Student: The target is a DUF3168 domain-containing protein from Comamonas, possibly a single domain of it: MNPNLIDAALESHLLTLPGAPSIAWEDVAFTPTVGQAYLQVNQLRNTPIDHAESLDVREDRGILQVTVVHPAGSGKVAALDLAHKVAQHFALGTRLEFAGGAVTVYHSPDIGTAYPDEGWLRIPVSIRWTTA

The starting design is a 71-residue minibinder: GKKKKKEEEALLKQMERQMRIIRLYLLAISEEQMEEIVEIIKKNHKHYKIFEEMFKEVVEEVRRKKKERKQ

The predicted pose of the binder on its target:
């Protein structure tokens, strides 16, 4: 399946998040606004699964990583709330259909450990997807 | 000044990337799904006013291309 279309489906779905903050897309310059949370996106692609008995069947897998980047200094409640909203938006079974296929979230998103970084608090949300 | 101009350039690059993402996906889904997503983005995106004109142009382009394929 075309990787650009997989990415486009996942990233377009992220744009429909209610109250979505600014998004820092991969390999594009981003200037954070002081005091405002944003989401940082990374696409982590796994080795495809080729089904040897059927050479025309291929399963792509990967992780859409959405990192909540929130102003530090007020605890983590607001940042975790945003991380939770991202996770719920990509709940297990979310299916993004398009011509020629679909991308499905096959695992409940994993909300990772909050960690500090230069006046920001970061919480990674890992969304496991497949094309099968 | 120089700092303000750099911030505007970064914002513009982010918006252009966002428009390419949206265009690619909207072309690949049904008209019904497209119209739902368009309305959701208008309602949900915190900074919609900033990119409204770019987004409207993309949506009209996609509508035109879908109409051409069906006819």
């Amino acid at each position: 399946m075309n990787p650009n279309l997989i990415d486009a489906a996942l990233e377009s779905h992220l744009l429909t998040l209610p109250g979505a903050p600014s998004i820092a897309w991969e390999d594009v310059a981003f200037t954070p606004t002081v005091g405002q949370a944003y989401l940082q996106v990374n696409q982590l692609r796994n080795t495809p699964i080729d089904h040897a008995e059927s050479l025309d069947v291929r399963e792509d897998r990967g992780i859409l990583q959405v990192t909540v980047v929130h102003p530090a200094g007020s605890g983590k409640v607001a940042a975790l709330d945003l991380a939770h909203k991202v996770a719920q938006h990509f709940a297990l079974g979310t299916r993004l259909e398009f011509a020629g296929g679909a991308v499905t979230v096959y695992h409940s998103p994993d909300i990772g450990t909050a960690y500090p970084d230069e006046g920001w608090l970061r919480i990674p949300v890992s969304i496991r997807w497949t094309t099968a | 000044g120089k700092k303000k101009k750099k911030e505007e350039e970064a914002l513009l690059k982010q918006m252009e990337r966002q428009m390419r993402i949206i265009r690619l996906y909207l072309l690949a889904i049904s008209e019904e799904q497209m119209e739902e997503i368009v309305e959701i983005i208008k309602k949900n995106h915190k900074h919609y006013k900033i990119f409204e004109e770019m987004f409207k142009e993309v949506v009209e382009e996609v509508r035109r291309k879908k109409k051409e394929r069906k006819q």

Where do they meet?

Tutor: The binder's first helix lies along a helical stretch of the target, including L5, A8, E11, S12 and L15, and reaches strand residue F98 and the loop from W25 to T31. Its second helix sits near the target's L15 to G19. All structures here are computed, and every binding outcome is a prediction from the modelled interface, with nothing measured.

Student: Would I to Y at position 22 hurt the binder's grip?

Tutor: Yes, predicted binding is far weaker. Both side chains rest against the target's L15 from the first helix, so the contacts don't explain it. The ring may be too bulky here.

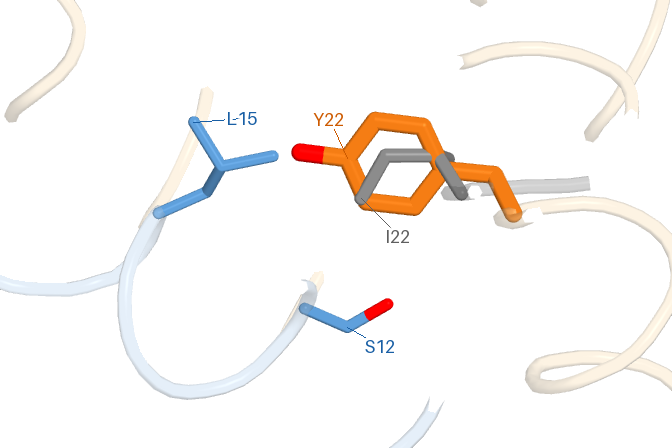
I to Y at position 22 near target S12 and L15, with the old side chain gray, the new one orange and target residues blue. Throughout, dashed lines are the polar contacts of just the one model drawn; a bond that most other predictions lack is treated as absent in the text.

Student: How does H to Y at position 45 alter recognition?

Tutor: Predicted recognition improves, making this the current lead. In the second helix, histidine only grazes the target's L15, while tyrosine settles against it, probably helped by its longer reach. The binder's neighbouring N44 also shifts its hydrogen bonding along the target's backbone.

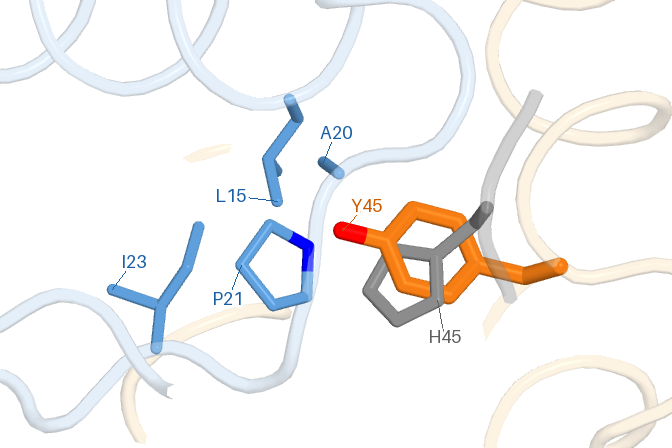
H to Y at position 45, with target L15, P21 and I23.

Student: Would Y to R at position 45 make a stronger or weaker candidate?

Tutor: Neither; it is predicted to be equivalent, so tyrosine stays. Arginine gives up the target's L15 but hydrogen-bonds to the backbone of P21, while the binder's Q18 picks up L15. These changes may offset one another.

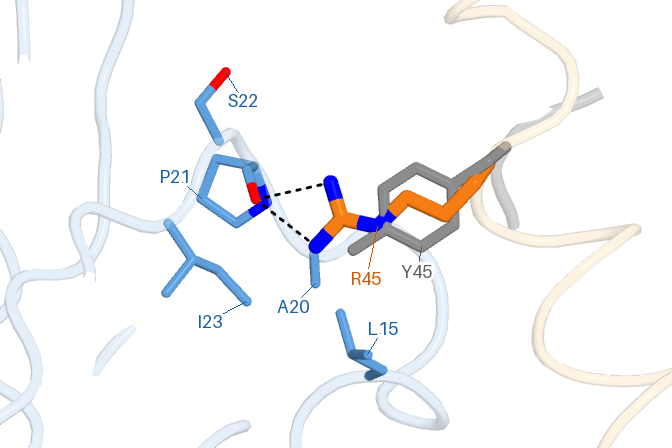
Y to R at position 45, with target L15 and P21.

Student: What does L to M at position 24 do to complex formation?

Tutor: It is predicted to leave it essentially unaffected, and leucine stays. Both hydrophobic side chains reach from the first helix to the target's N4, L5 and A8.

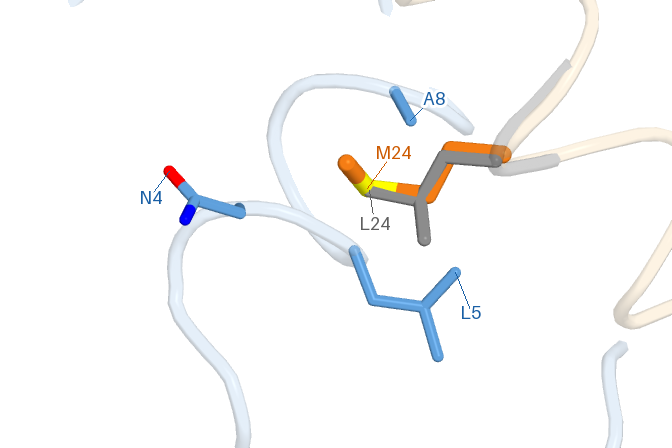
L to M at position 24, with target N4, L5 and A8.

Student: Does N to T at position 44 make the binder stick better?

Tutor: No, predicted binding is much worse. Asparagine hydrogen-bonds to the target's backbone at L15 and L17, where a helix gives way to a loop. Threonine merely brushes that stretch, probably being too short to make those bonds.

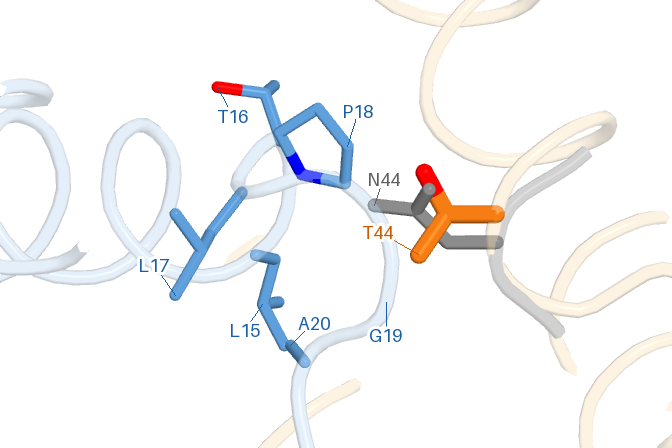
N to T at position 44, with target L15 through A20.

Student: Is binding preserved, improved or reduced after I to E at position 37?

Tutor: Reduced, by prediction. Either residue makes only glancing contact with the target's T16, so the contacts offer little explanation. A charge might disturb how the binder's second helix sits.

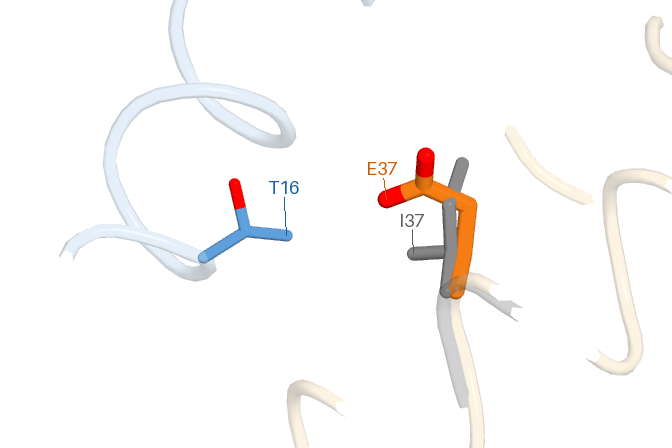
I to E at position 37, with target T16.

Student: Would Y to D at position 25 hurt the grip?

Tutor: Yes, predicted binding falls sharply. From the first helix, tyrosine covers the target's A8, A9, S12 and F98. The aspartate variant cannot be placed reliably, so its contacts are unknown, but a short, charged group seems ill suited to this largely nonpolar patch.

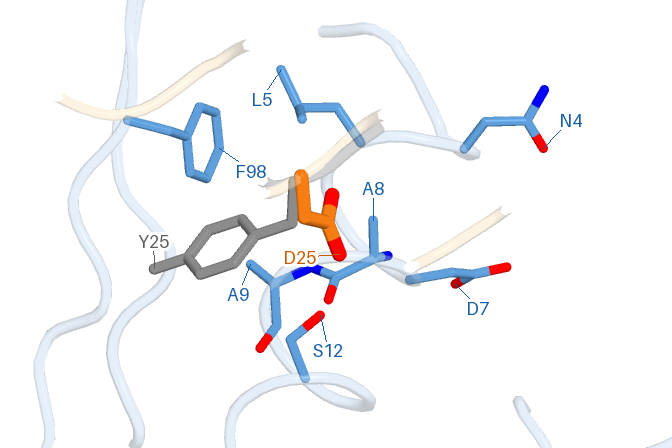
Y to D at position 25, laid onto the earlier design's pose, with target A8, A9, S12 and F98.

Student: How does A to D at position 10 change recognition?

Tutor: Predicted recognition improves, and this becomes the current lead. Alanine, early in the first helix, touches only the target's A29. Aspartate extends along the loop to F30 and T31, hydrogen-bonding to T31's backbone and side chain, which plausibly explains the gain. The binder's Y25 also gains a hydrogen bond to the backbone of target E97.

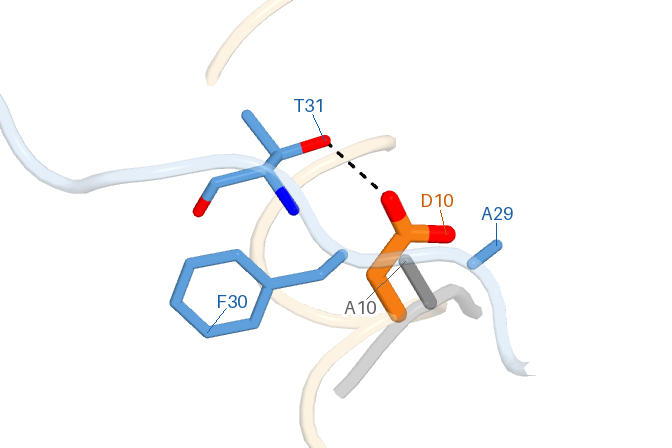
A to D at position 10, with target A29, F30 and T31.

Student: Do Q to S at position 18 and I to L at position 22 together make a stronger or weaker candidate?

Tutor: Stronger, the prediction suggests, and both enter the current lead. Glutamine leans on the target's W25, whereas serine hydrogen-bonds to it and touches L15. Leucine keeps L15 and adds S12, which the binder's I21 now reaches too. The fit may be closer, but neither substitution can be credited alone.

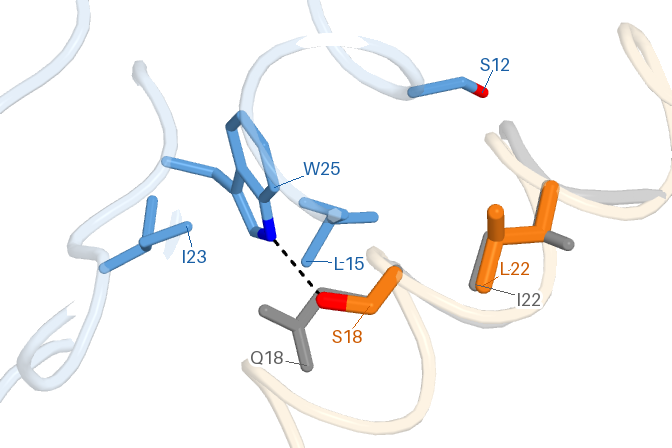
Q to S at position 18 and I to L at position 22, with target S12, L15 and W25.

Student: How does Q to M at position 14 affect complex formation?

Tutor: Little change is predicted, so glutamine stays. From the first helix, it hydrogen-bonds to the target's backbone at W25, V28 and A29. Methionine's side chain cannot do that and lies against S22, though its backbone bonds to W25. The binder's N44 gains a bond to target G19, perhaps compensating.

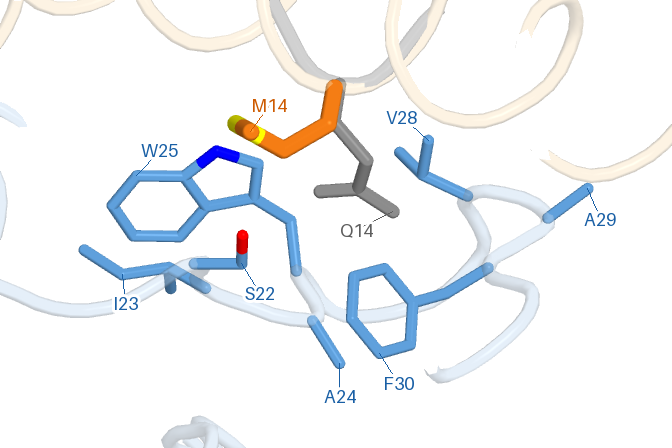
Q to M at position 14, with target S22, W25, V28 and A29.

Student: Does Y to E at position 25 make the binder stick better?

Tutor: No, predicted binding is far worse. Glutamate keeps the target's A8 and S12 but loses A9, F98 and the bond to E97, and puts a negative charge near E11. The binder's L22 and L24 lose contacts too. As with aspartate, losing the ring and adding charge may both be costly.

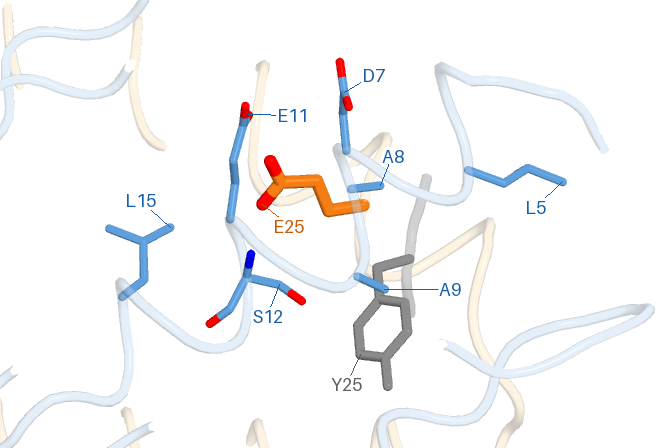
Y to E at position 25, with target A8, A9, E11 and S12.

Student: Is binding preserved, improved or reduced after L to F at position 24?

Tutor: Preserved, as modelled, and leucine stays. Phenylalanine meets the same target residues, N4, L5 and A8, so there seems to be room for a ring. The salt bridge from binder R17 to target E11 disappears without evident cost.

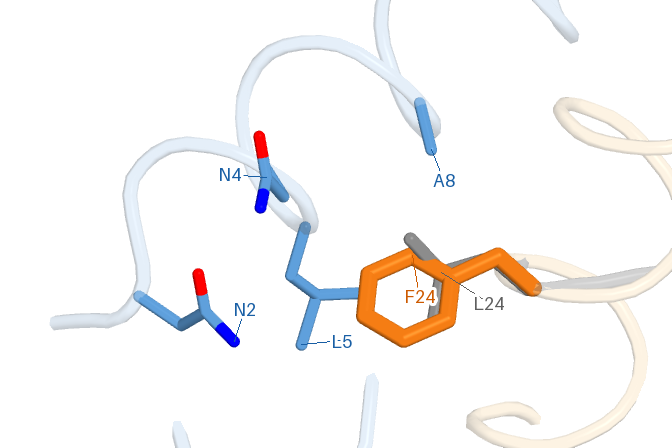
L to F at position 24, with target N4, L5 and A8.

Student: Would K to G at position 13 hurt the grip?

Tutor: No, binding is expected to hold steady, and the current lead stands. Lysine only skims the target's V28 and A29, and glycine still skims V28, so there is probably little to lose.

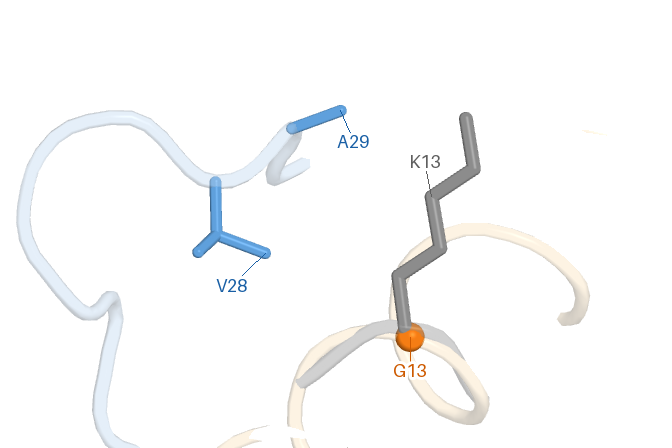
K to G at position 13, with target V28 and A29.

Student: How does I to N at position 21 alter recognition?

Tutor: Predicted recognition is about unchanged, so isoleucine stays. It nestles among the target's A8, E11, S12 and W25. Asparagine keeps A8 and hydrogen-bonds to E11, perhaps making up for lost packing. Elsewhere, the binder's Q14 gains a backbone bond to W25, and Y25 loses its bond to E97.

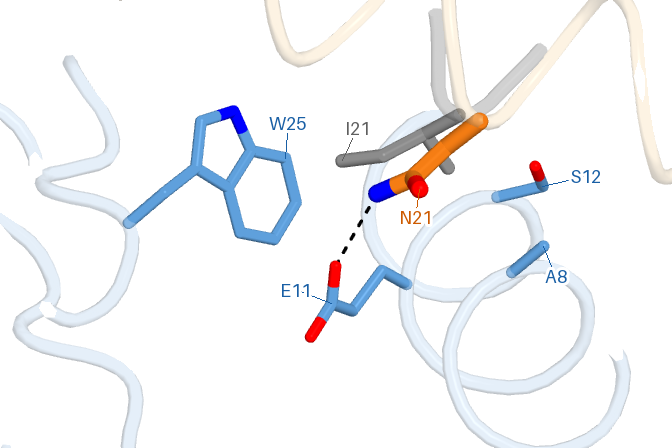
I to N at position 21, with target A8, E11, S12 and W25.

Student: Would Q to V at position 14 make a stronger or weaker candidate?

Tutor: Neither, by prediction, and glutamine remains. Valine loses the hydrogen bonds and only brushes the target's loop. The contacts don't explain this tolerance, but alongside methionine it suggests glutamine's bonds are dispensable.

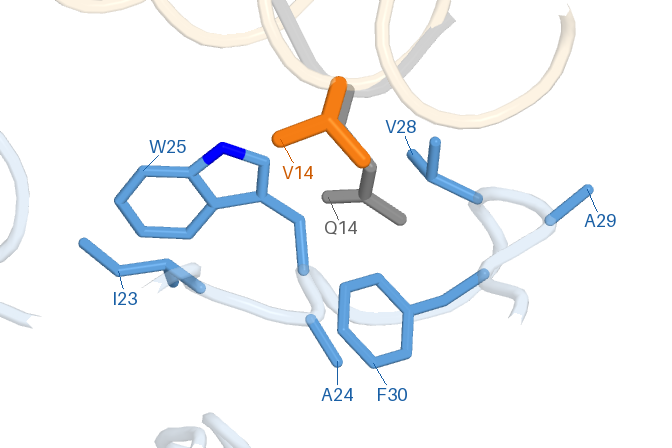
Q to V at position 14, with target W25, V28, A29 and F30.

Student: What do I to V at position 21 and L to A at position 24 together do to complex formation?

Tutor: They are predicted to leave it much the same, and neither is kept. Valine retains the target's A8, E11 and S12 but loses W25, while alanine just grazes L5 and A8. Apparently neither position needs its full bulk.

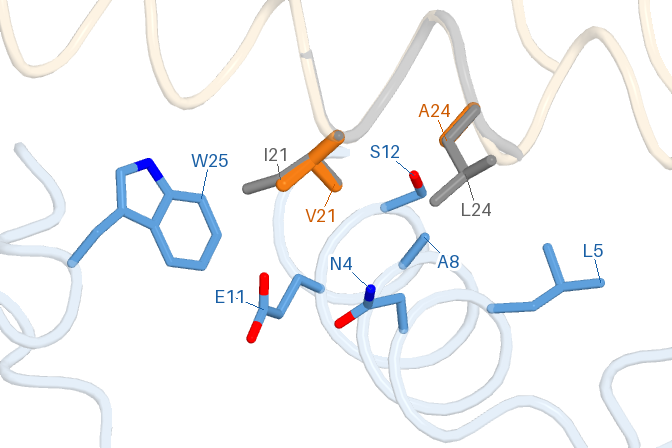
I to V at position 21 and L to A at position 24, with target L5, A8, E11, S12 and W25.

Student: Which design comes out best overall?

Tutor: The one combining A to D at position 10, Q to S at position 18, I to L at position 22 and H to Y at position 45. It is predicted to bind far better than the start, with a confidently modelled interface: GKKKKKEEEDLLKQMERSMRILRLYLLAISEEQMEEIVEIIKKNYKHYKIFEEMFKEVVEEVRRKKKERKQ

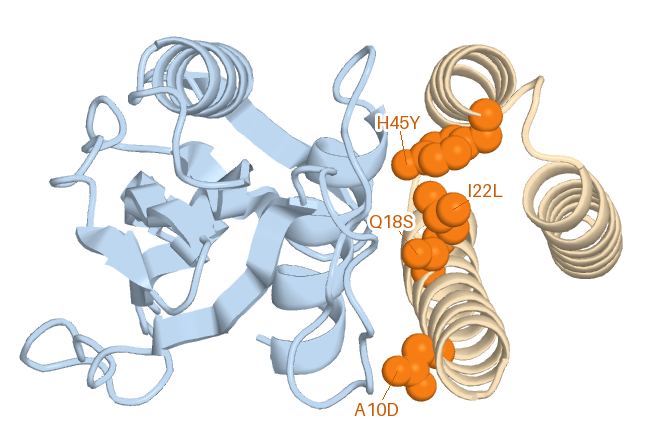
The final complex, with the target pale blue, the binder pale orange and side chains that differ from the start as orange spheres.

Student: What does this target want from a binder?

Tutor: The predictions favour tyrosine at binder position 25, over target A8, A9 and F98, and asparagine at 44, bonding to the backbone at L15 and L17. They also favour aspartate at 10 to bond with target T31, serine at 18 paired with leucine at 22 around L15, and a long side chain, tyrosine or arginine, at 45. Binder positions 13, 14, 21 and 24 tolerate the substitutions tried, although several make extensive contacts. The predictions argue against acidic residues at 25, glutamate at 37, threonine at 44 and a bulky tyrosine at 22.